# Fitting an antibody to an AraC family regulator

How does an antibody grip a surface where greasy and charged side chains sit side by side? Burying hydrocarbon is favorable, but covering a charge without offering it a partner is costly. That was the problem posed by this site on an AraC family transcriptional regulator from a Chitinophagaceae bacterium, whose sequence here may represent a single domain. Every structure was predicted, and every binding outcome was computed from those structures rather than measured.

The target: MTIQEFKELDRTQQIMKFFSGVEVGKFEQDGILTECKQVDDFFVEYKIKITDYYQLGMECHSDTNLLAKYISPNQHIQSGNTGIR

The starting antibody Fv: VH: EVQLVESGGGLVQPGGSLRLSCAASGYTFSFNNLHWVRQAPGKGLEWVGMIIPADGDTRFNPNFKDRFTISADTSKNTAYLQMNSLRAEDTAVYYCATEDLFRGIVDYWGQGTLVTVSS VL: DIQMTQSPSSLSASVGDRVTITCKSSQSIINDFNGLNLLAWYQQKPGKAPKLLIYWAFVLQSGVPSRFSGSGSGTDFTLTISSLQPEDFATYYCQQLRGPRLTFGQGTKVEIK

A model of the two together, with the target as the first chain:
């Protein structure tokens, strides 16, 4: 599935496809929790606001350069099930 | 692996107080909500309340009207249920459980700790 | 609060039977943002913690046998066991999480006939 095909899915289908992907990582910044997964040949970031469970949306990326924040020593990053603060 | 271990249950007299602990490991404590759920002998599951460890905010089942408080110590990855003015109907197994914020589901449960309120 | 009503309260069945349990919420439990029903099904055996079987009404949790399935939307939901196995004799609960306040159904005990 391409990024364009993913963007054409309805929201329920997008969420189902996202959670079928391979975990890249999670991080938190300014009260926004992000989970990143690899979906086919691209990456999706799913963002929520921690304090009220508000789901902010999904962002698709074909470029791996933005993923450095999931492994950067200067970010509060977490591999697997661990948190970032 | 995610693990939740409740402790602090036991026998207490009516009107007494008890503090339960839930020690968490294997996940980011502040990225999940933590729930307390109880089950009286032979009865169903009853939600007691929850804490958002990221900001310390709590929500409660109205039936517990300020008798119970929930807190967390993020440095110890531990949540607490403080129970005051205990009654016989508070006799139950008390579970802690985690909520995955992205899926909005409660996916991991501890083994439970028994609280018995009896003269 | 959202009330969850299960039916039946108990049932007797034989190994190999198809078992159906229903759960009805007092109001819609659809998450308005993503369109998913925030409904879970749990299995509980005596002396054990509940075990998650199904979330979002129909998605099987990892490691749950395919004989379990969920269906429904809005207020009316069903858990089905297509061919009951000896390890499936347990109590089953539905649960909603449309916000921070959980509620459970009263439970359905599945007993050996």
């Amino acid at each position: 599935m391409t990024i364009q095909e993913f963007k054409e899915l309805d929201r329920t289908q997008q969420i189902m496809k996202f959670f079928s992907g391979v975990e890249v990582g999670k991080f938190e910044q300014d009260g926004i929790l992000t989970e990143c997964k690899q979906v086919d040949d691209f990456f999706v970031e799913y963002k929520i606001k921690i304090t009220d469970y508000y789901q902010l949306g999904m962002e698709c990326h074909s470029d791996t350069n933005l993923l450095a924040k999931y492994i950067s020593p200067n970010q509060h990053i977490q591999s697997g099930n661990t948190g970032i603060r | 692996e995610v693990q939740l271990v409740e402790s602090g249950g036991g026998l207490v007299q009516p009107g007494g107080s008890l503090r339960l602990s839930c020690a968490a490991s294997g996940y980011t404590f502040s990225f999940n909500n933590l729930h307390w759920v109880r089950q009286a002998p032979g009865k169903g599951l009853e939600w007691v309340g929850m804490i958002i460890p990221a900001d310390g905010d709590t929500r409660f089942n109205p039936n517990f009207k300020d008798r119970f408080t929930i807190s967390a110590d993020t440095s110890k990855n531990t949540a607490y249920l403080q129970m005051n003015s205990l009654r016989a109907e508070d006799t139950a197994v008390y579970y802690c459980a985690t909520e995955d914020l992205f899926r909005g589901i409660v996916d991991y449960w501890g083994q439970g700790t028994l609280v018995t309120v009896s003269s | 609060d959202i009330q969850m009503t299960q039916s039946p309260s108990s049932l007797s069945a034989s190994v190999g039977d198809r078992v159906t349990i229903t759960c009805k919420s007092s109001q819609s439990i659809i998450n308005d943002f993503n369109g998913l029903n925030l409904l879970a099904w749990y299995q509980q055996k005596p002396g054990k913690a509940p075990k998650l079987l199904i979330y979002w009404a129909f998605v099987l949790q990892s490691g749950v046998p395919s004989r379990f399935s969920g269906s429904g939307s809005g207020t009316d939901f069903t858990l089905t066991i297509s061919s009951l196995q000896p390890e499936d004799f347990a109590t089953y609960y539905c649960q909603q999480l449309r916000g921070p306040r959980l509620t459970f159904g009263q439970g359905t005990k599945v007993e050996i006939k």

Numbering runs sequentially along each chain, without an antibody scheme. Binder residues carry HC (heavy chain) or LC (light chain), and unprefixed residues belong to the target.

In the starting model, the light chain lay against a helix bearing Ile15, Met16 and Phe19, while the heavy chain covered strand residues including Leu33 and Ile48 and reached loop residue Tyr53. Each trial edited the best design so far, the incumbent, and was compared with it.

## Trial 1: arginine in place of HC Asn33, tyrosine in place of HC Phe102 and LC Phe33

HC Asn33 hydrogen-bonded to Tyr53, and LC Phe33 touched Gln55. HC Phe102, in CDR-H3, nestled among residues including Phe19, Leu33, Tyr46 and Ile48.

In silico, the variant's affinity declined relative to the incumbent. No reliable pose emerged, so a buried hydroxyl at HC 102 or crowding by the arginine remained guesses.

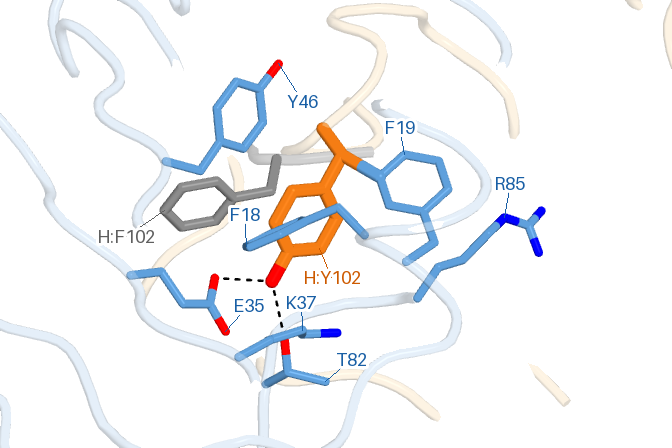
Tyrosine in place of HC Phe102 near Phe19, Glu35 and Tyr46, with the old side chain gray, the new one orange and target residues blue. Only one of the repeated predictions is pictured each time, with dashes for its possible hydrogen bonds; the text follows the consensus of the predictions, so the two can differ.

## Trial 2: serine in place of HC Glu99, glutamine in place of LC Leu36

HC Glu99 rested against Tyr53, and LC Leu36 against Thr12 and Ile15 on the helix.

Predicted affinity for the target after these edits: reduced. The model again failed to settle on a placement. Serine may have been too short, or glutamine too polar for Ile15.

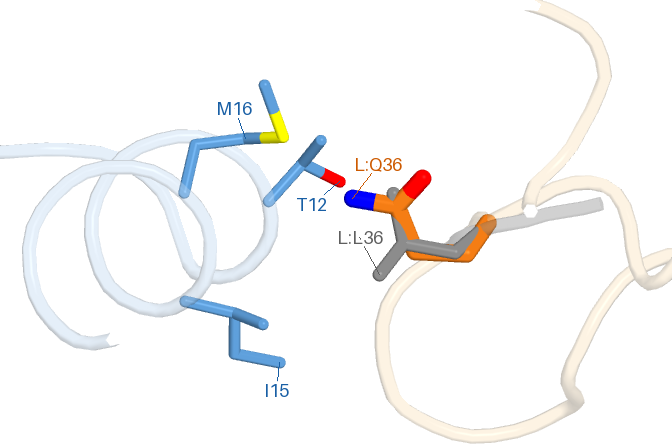
Glutamine in place of LC Leu36, overlaid on the earlier design's pose, with Thr12, Ile15 and Met16.

## Trial 3: asparagine in place of HC Ser30, tryptophan in place of LC Phe33

HC Ser30 had no consistent partner, and LC Phe33, in CDR-L1, reached only Gln55.

The variant showed greatly improved predicted binding and became the incumbent. HC Asn30 merely grazed Ile50, whereas LC Trp33 spread across Arg11, Ile15, Tyr46, Gln55 and Gly57. The larger ring plausibly bridged helix and strands, though its contribution was not tested alone.

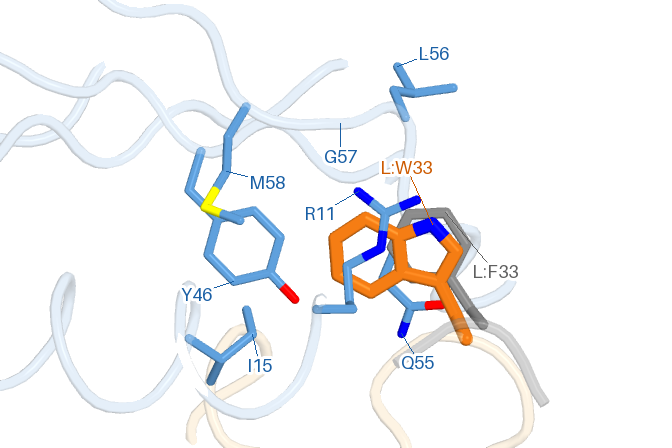
Tryptophan in place of LC Phe33, with Arg11, Ile15, Tyr46, Gln55 and Gly57.

## Trial 4: glutamine in place of HC Thr28, asparagine in place of HC Phe31

In CDR-H1, HC Thr28 made no lasting contact, while HC Phe31 lay across Lys26, Glu28 and Leu33.

In silico, affinity fell below the incumbent's. HC Gln28 brushed Arg85, and HC Asn31 kept only Leu33. Lysine and glutamate have hydrocarbon stems beneath their charges, and a short amide probably covered them poorly.

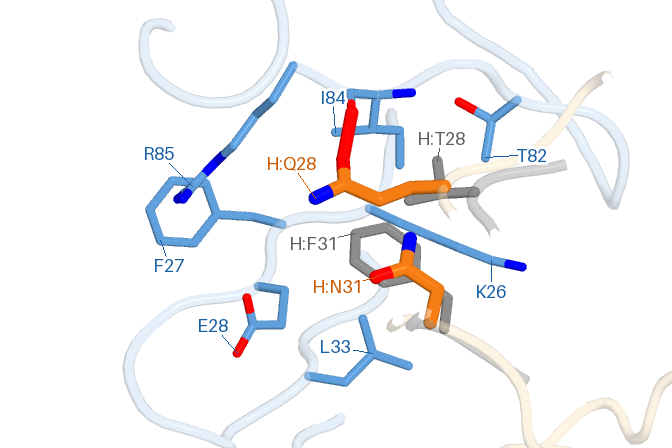
Glutamine in place of HC Thr28 and asparagine in place of HC Phe31, with Lys26, Glu28, Leu33 and Arg85.

## Trial 5: leucine in place of HC Phe31 and HC Phe102, arginine in place of HC Gly104

HC Phe31 covered Lys26, Glu28 and Leu33, HC Phe102 sat between Phe19 and the strands, and HC Gly104 had no steady contact.

Predicted affinity after these edits: improved, and all were carried forward. HC Leu31 added Gly83, HC Leu102 gave up Lys26 and Thr34, and HC Arg104 leaned on Tyr53. Arg85 also gained contacts with HC Tyr27, the HC Thr28 backbone and HC Asn32. The smaller leucines may have let the loops settle closer, but the credit was shared.

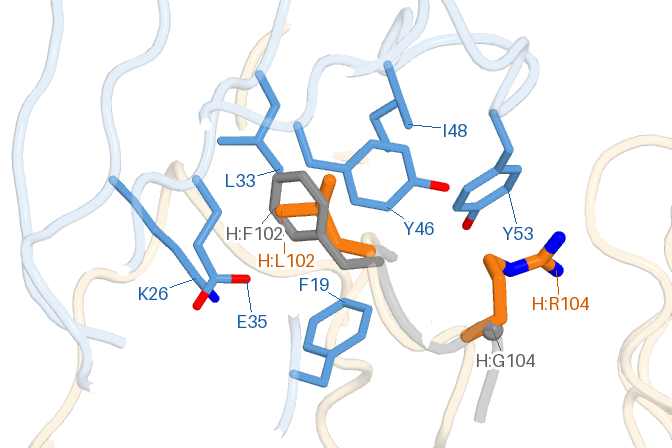
Leucine in place of HC Phe102 and arginine in place of HC Gly104, with Phe19, Leu33, Tyr46, Ile48 and Tyr53.

## Trial 6: phenylalanine in place of HC Tyr27, isoleucine in place of HC Leu31

HC Tyr27 lay against Arg85, and HC Leu31 against Lys26, Glu28, Leu33 and Gly83.

The variant showed reduced predicted binding. The pose moved, HC Phe27 only skimmed Ile77, and HC Ile31 lost Gly83. Arg85 lost its hydrogen bonds to HC Thr28 and HC Asn32 and its salt bridge to HC Asp107. The missing hydroxyl, or isoleucine's branching near the backbone, may have unsettled the loop.

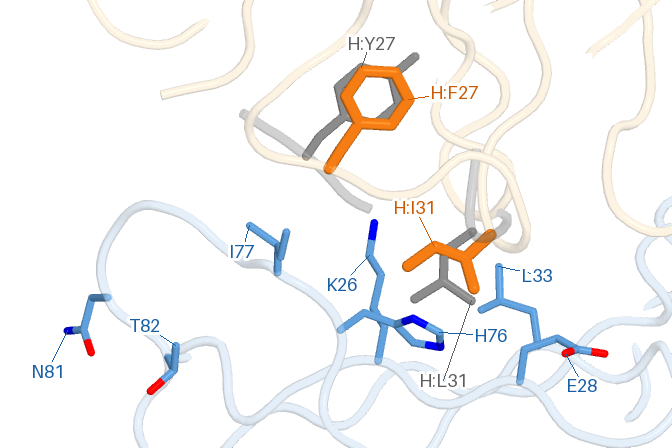
Phenylalanine in place of HC Tyr27 and isoleucine in place of HC Leu31, with Lys26, Glu28, Leu33 and Ile77.

## Trial 7: lysine in place of HC Leu31, tyrosine in place of HC Ile52

HC Leu31 covered the patch around Leu33, and HC Ile52, in CDR-H2, touched Thr51.

In silico, affinity dropped far below the incumbent's. HC Lys31 formed a salt bridge with Glu28, and HC Tyr52 hydrogen-bonded to Glu28 and met Ile50. But the pose shifted, the leucine's packing disappeared, and HC Glu99 left Tyr53. Polar pairings, which compete with water, apparently could not repay those losses.

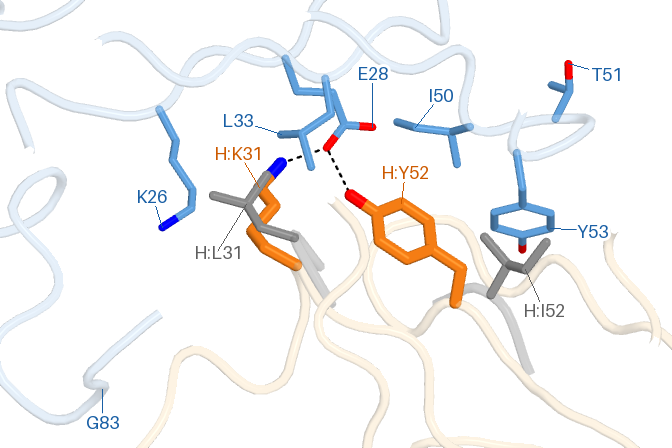
Lysine in place of HC Leu31 and tyrosine in place of HC Ile52, with Glu28, Leu33, Ile50 and Tyr53.

## Trial 8: phenylalanine in place of HC Leu102, tyrosine in place of LC Trp33

HC Leu102 contacted Phe19, Leu33, Glu35, Tyr46 and Ile48, while LC Trp33 spanned helix and strands.

Predicted affinity after these edits: sharply reduced. HC Phe102 regained Lys26 and Thr34, but HC Glu99 lost Tyr53. LC Tyr33 retained only Gln55 and a backbone hydrogen bond to Arg11. Since HC Phe102 had served in earlier incumbents, losing tryptophan's broad face seemed the likelier cause.

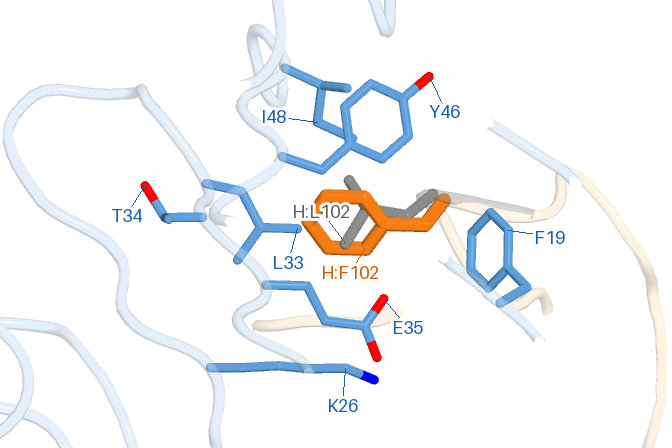
Phenylalanine in place of HC Leu102, with Phe19, Lys26, Leu33, Tyr46 and Ile48.

## Trial 9: isoleucine in place of HC Leu101, aspartate in place of LC Asn37

HC Leu101 sat against Leu33, Ile50 and Tyr53, while LC Asn37 had no regular partner.

The variant showed improved predicted binding and took over as incumbent. HC Ile101 kept the same neighbors, LC Asp37 found none, and HC Asn33 lost its hydrogen bond to Tyr53. The contacts did not explain the gain.

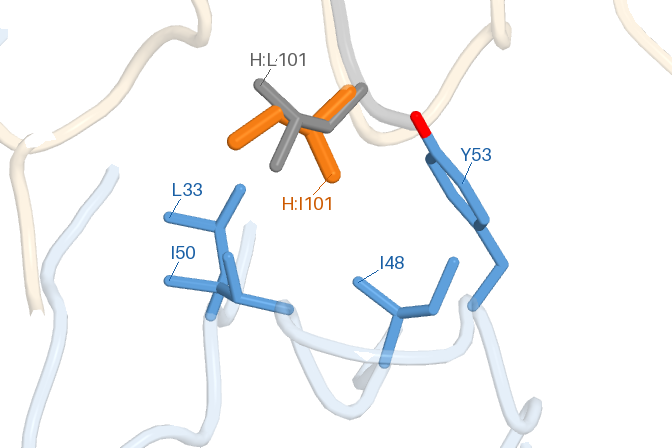
Isoleucine in place of HC Leu101, with Leu33, Ile48, Ile50 and Tyr53.

## Trial 10: lysine in place of HC Tyr27, isoleucine in place of HC Leu31

HC Tyr27 flanked Arg85, and HC Leu31 now touched Lys26, Phe27, Glu28, Leu33, Asn81 and Thr82.

In silico, affinity declined. HC Lys27 engaged nothing consistently, HC Ile31 shed Phe27, Asn81 and Thr82, and HC Thr28 and HC Asn32 released Arg85. Isoleucine may have fitted poorly, but both its appearances coincided with losing HC Tyr27.

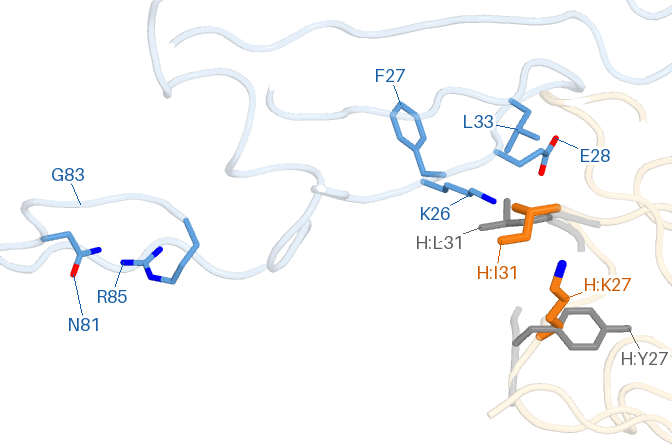
Lysine in place of HC Tyr27 and isoleucine in place of HC Leu31, with Lys26, Glu28, Leu33 and Arg85.

## Trial 11: aspartate in place of HC Asn32, tryptophan in place of HC Leu102, isoleucine in place of LC Gly35

HC Asn32 hydrogen-bonded to Arg85, HC Leu102 met Leu33, Glu35, Tyr46 and Ile48, and LC Gly35 grazed Thr12.

Predicted affinity after these edits: greatly reduced. There was no trustworthy pose to inspect. Tryptophan may have overfilled a space that accepted leucine and phenylalanine, though either other edit could have distorted its loop.

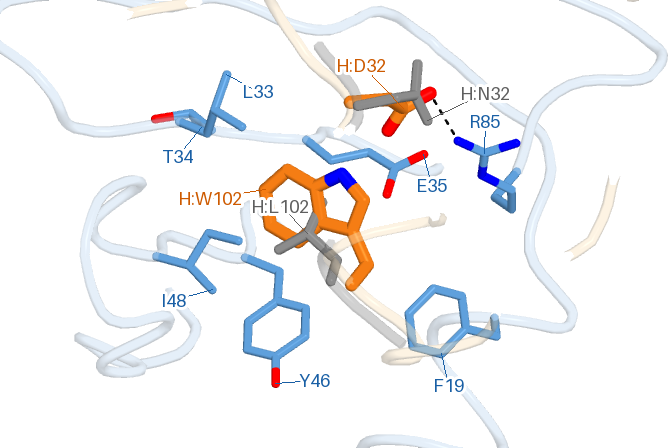
Aspartate in place of HC Asn32 and tryptophan in place of HC Leu102, with Leu33, Tyr46, Ile48 and Arg85.

## Trial 12: serine in place of HC Asp55, asparagine in place of HC Thr98

HC Asp55 brushed Thr51, and HC Thr98 hydrogen-bonded to Arg85.

The variant showed essentially unchanged predicted binding, so the incumbent stayed. Neither new residue held the target, and CDR-H1 contacts with Arg85 lapsed. Fresh packing by HC Ile52 on Ile50 and Thr51, and HC Ala54 on Glu28, may have compensated, or Arg85 mattered less than it appeared.

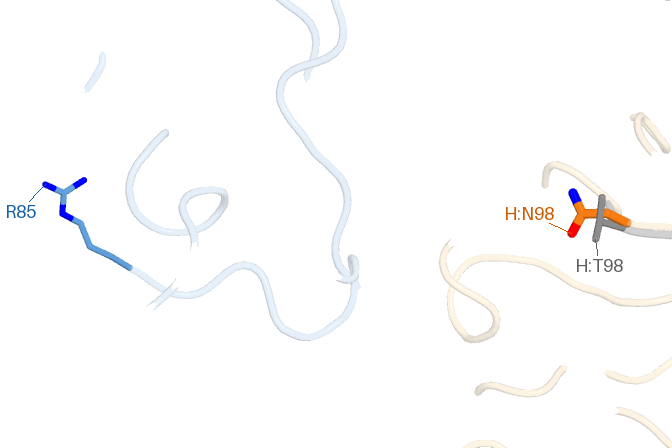
Asparagine in place of HC Thr98, with Arg85.

## Trial 13: methionine in place of HC Ile101, phenylalanine in place of HC Tyr108, leucine in place of LC Asn34

HC Ile101 touched Leu33, Ile50 and Tyr53, and HC Tyr108 touched Arg85. LC Asn34 met Ile15 and hydrogen-bonded to Thr12 through its backbone.

In silico, affinity was on par with the incumbent, which remained. HC Met101 added Ile48, HC Phe108 drew back from Arg85, and LC Leu34 kept Ile15 and a backbone bond to Thr12. Methionine presumably preserved the nonpolar fit.

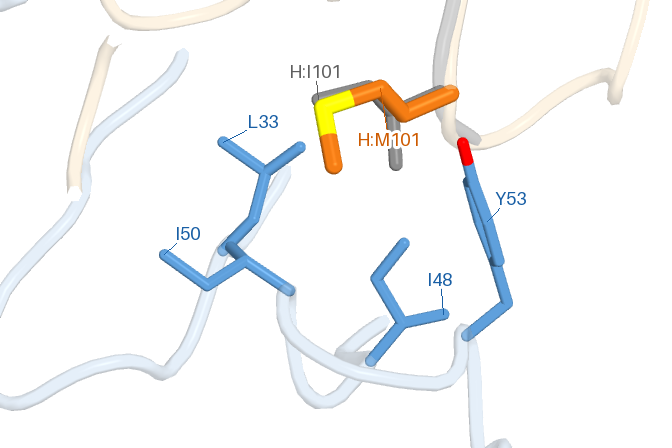
Methionine in place of HC Ile101, with Leu33, Ile48, Ile50 and Tyr53.

## Trial 14: aspartate in place of LC Asn31, leucine in place of LC Pro100

LC Asn31 skimmed Gln55, and LC Pro100, in CDR-L3, had no stable contact.

Predicted affinity after these edits: about the same, and neither was kept. LC Asp31 hydrogen-bonded to Gln55 and LC Leu100 reached Tyr53, yet these additions apparently bought little.

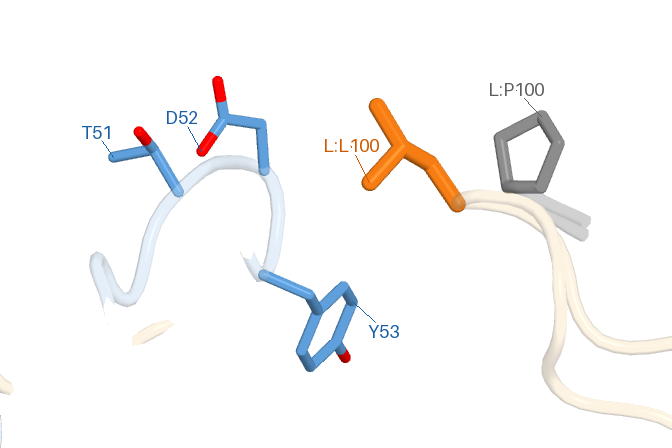
Leucine in place of LC Pro100, with Thr51, Asp52 and Tyr53.

## Trial 15: phenylalanine in place of HC Leu31, glutamate in place of HC Ala54, serine in place of LC Asn34

HC Leu31 occupied its strand patch, HC Ala54 grazed Ile50, and LC Asn34 held Thr12 and Ile15.

The variant showed roughly unchanged predicted binding and was not adopted. HC Phe31 kept leucine's contacts and added Gly83. HC Glu54 met Ile50 but approached the like-charged Glu28, and LC Ser34 lost Ile15 while still bonding to Thr12 through its backbone. Small gains and losses may have canceled.

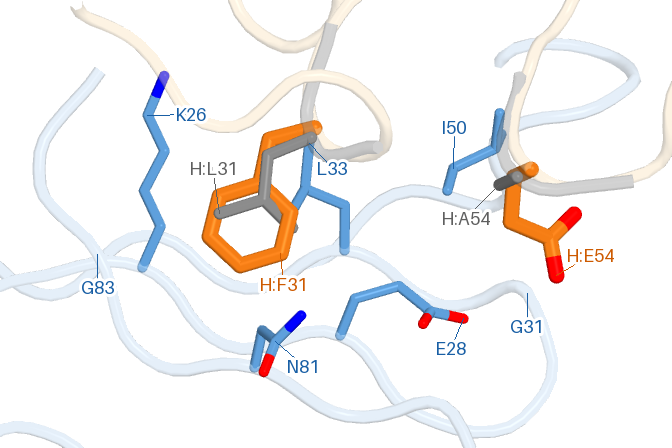
Phenylalanine in place of HC Leu31 and glutamate in place of HC Ala54, with Lys26, Glu28, Leu33 and Ile50.

## Trial 16: leucine in place of HC Ala54, lysine in place of HC Ile101

HC Ala54 lay at the edge of Ile50, and HC Ile101 against Leu33, Ile50 and Tyr53.

In silico, affinity declined relative to the incumbent. HC Leu54 touched Glu28 and Ile50. HC Lys101 hydrogen-bonded to the Ile50 backbone but abandoned Leu33 and Tyr53, and HC Arg59 lost its bond to Thr51. A charge probably suited this oily spot less well than leucine, isoleucine or methionine.

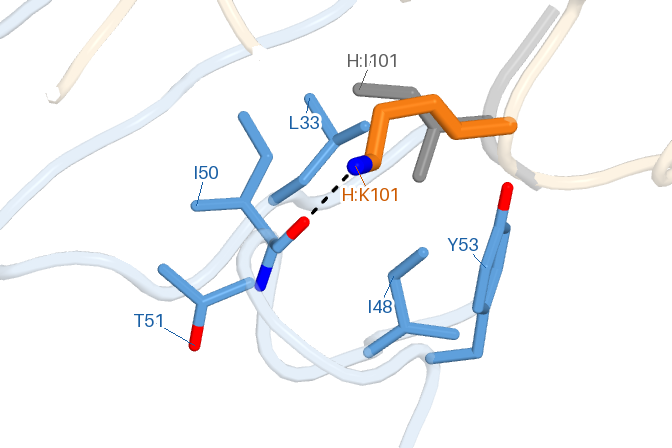
Lysine in place of HC Ile101, with Leu33, Ile48, Ile50 and Tyr53.

## What this target wants

The best design came from trial 9, with a confidently modelled interface and predicted binding far better than the start's. It carried HC Asn30, HC Leu31, HC Ile101, HC Leu102, HC Arg104, LC Trp33 and LC Asp37.

The final sequence: VH: EVQLVESGGGLVQPGGSLRLSCAASGYTFNLNNLHWVRQAPGKGLEWVGMIIPADGDTRFNPNFKDRFTISADTSKNTAYLQMNSLRAEDTAVYYCATEDILRRIVDYWGQGTLVTVSS VL: DIQMTQSPSSLSASVGDRVTITCKSSQSIINDWNGLDLLAWYQQKPGKAPKLLIYWAFVLQSGVPSRFSGSGSGTDFTLTISSLQPEDFATYYCQQLRGPRLTFGQGTKVEIK

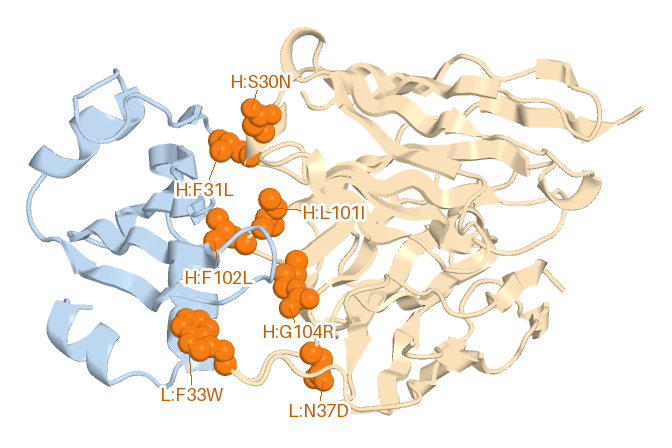
The final complex, with the target pale blue, the binder pale orange and side chains that differ from the start as orange spheres.

Although edits always came in groups, the predictions favored broad nonpolar coverage: tryptophan at LC 33 between helix and strands, leucine or phenylalanine at HC 31 over Leu33, an uncharged aliphatic side chain at HC 101, and leucine at HC 102 against Tyr46 and Ile48. LC Leu36 and the untested LC Trp56, LC Phe58 and LC Val59 covered the helix.

Around that core, HC Glu99 and HC Arg104 held Tyr53. HC Tyr27, HC Thr28, HC Asn32, HC Thr98, HC Asp107 and HC Tyr108 surrounded Arg85, though some of those contacts could be lost without a predicted penalty. LC 34 tolerated different side chains, probably because it bonded through its backbone.

The predictions disfavored variants with tyrosine at LC 33, tyrosine or tryptophan at HC 102, or isoleucine at HC 31 together with the loss of HC Tyr27. Above all, they argued against trading nonpolar packing at HC 31, HC 101 or LC 36 for a polar or charged group, even one that found a partner.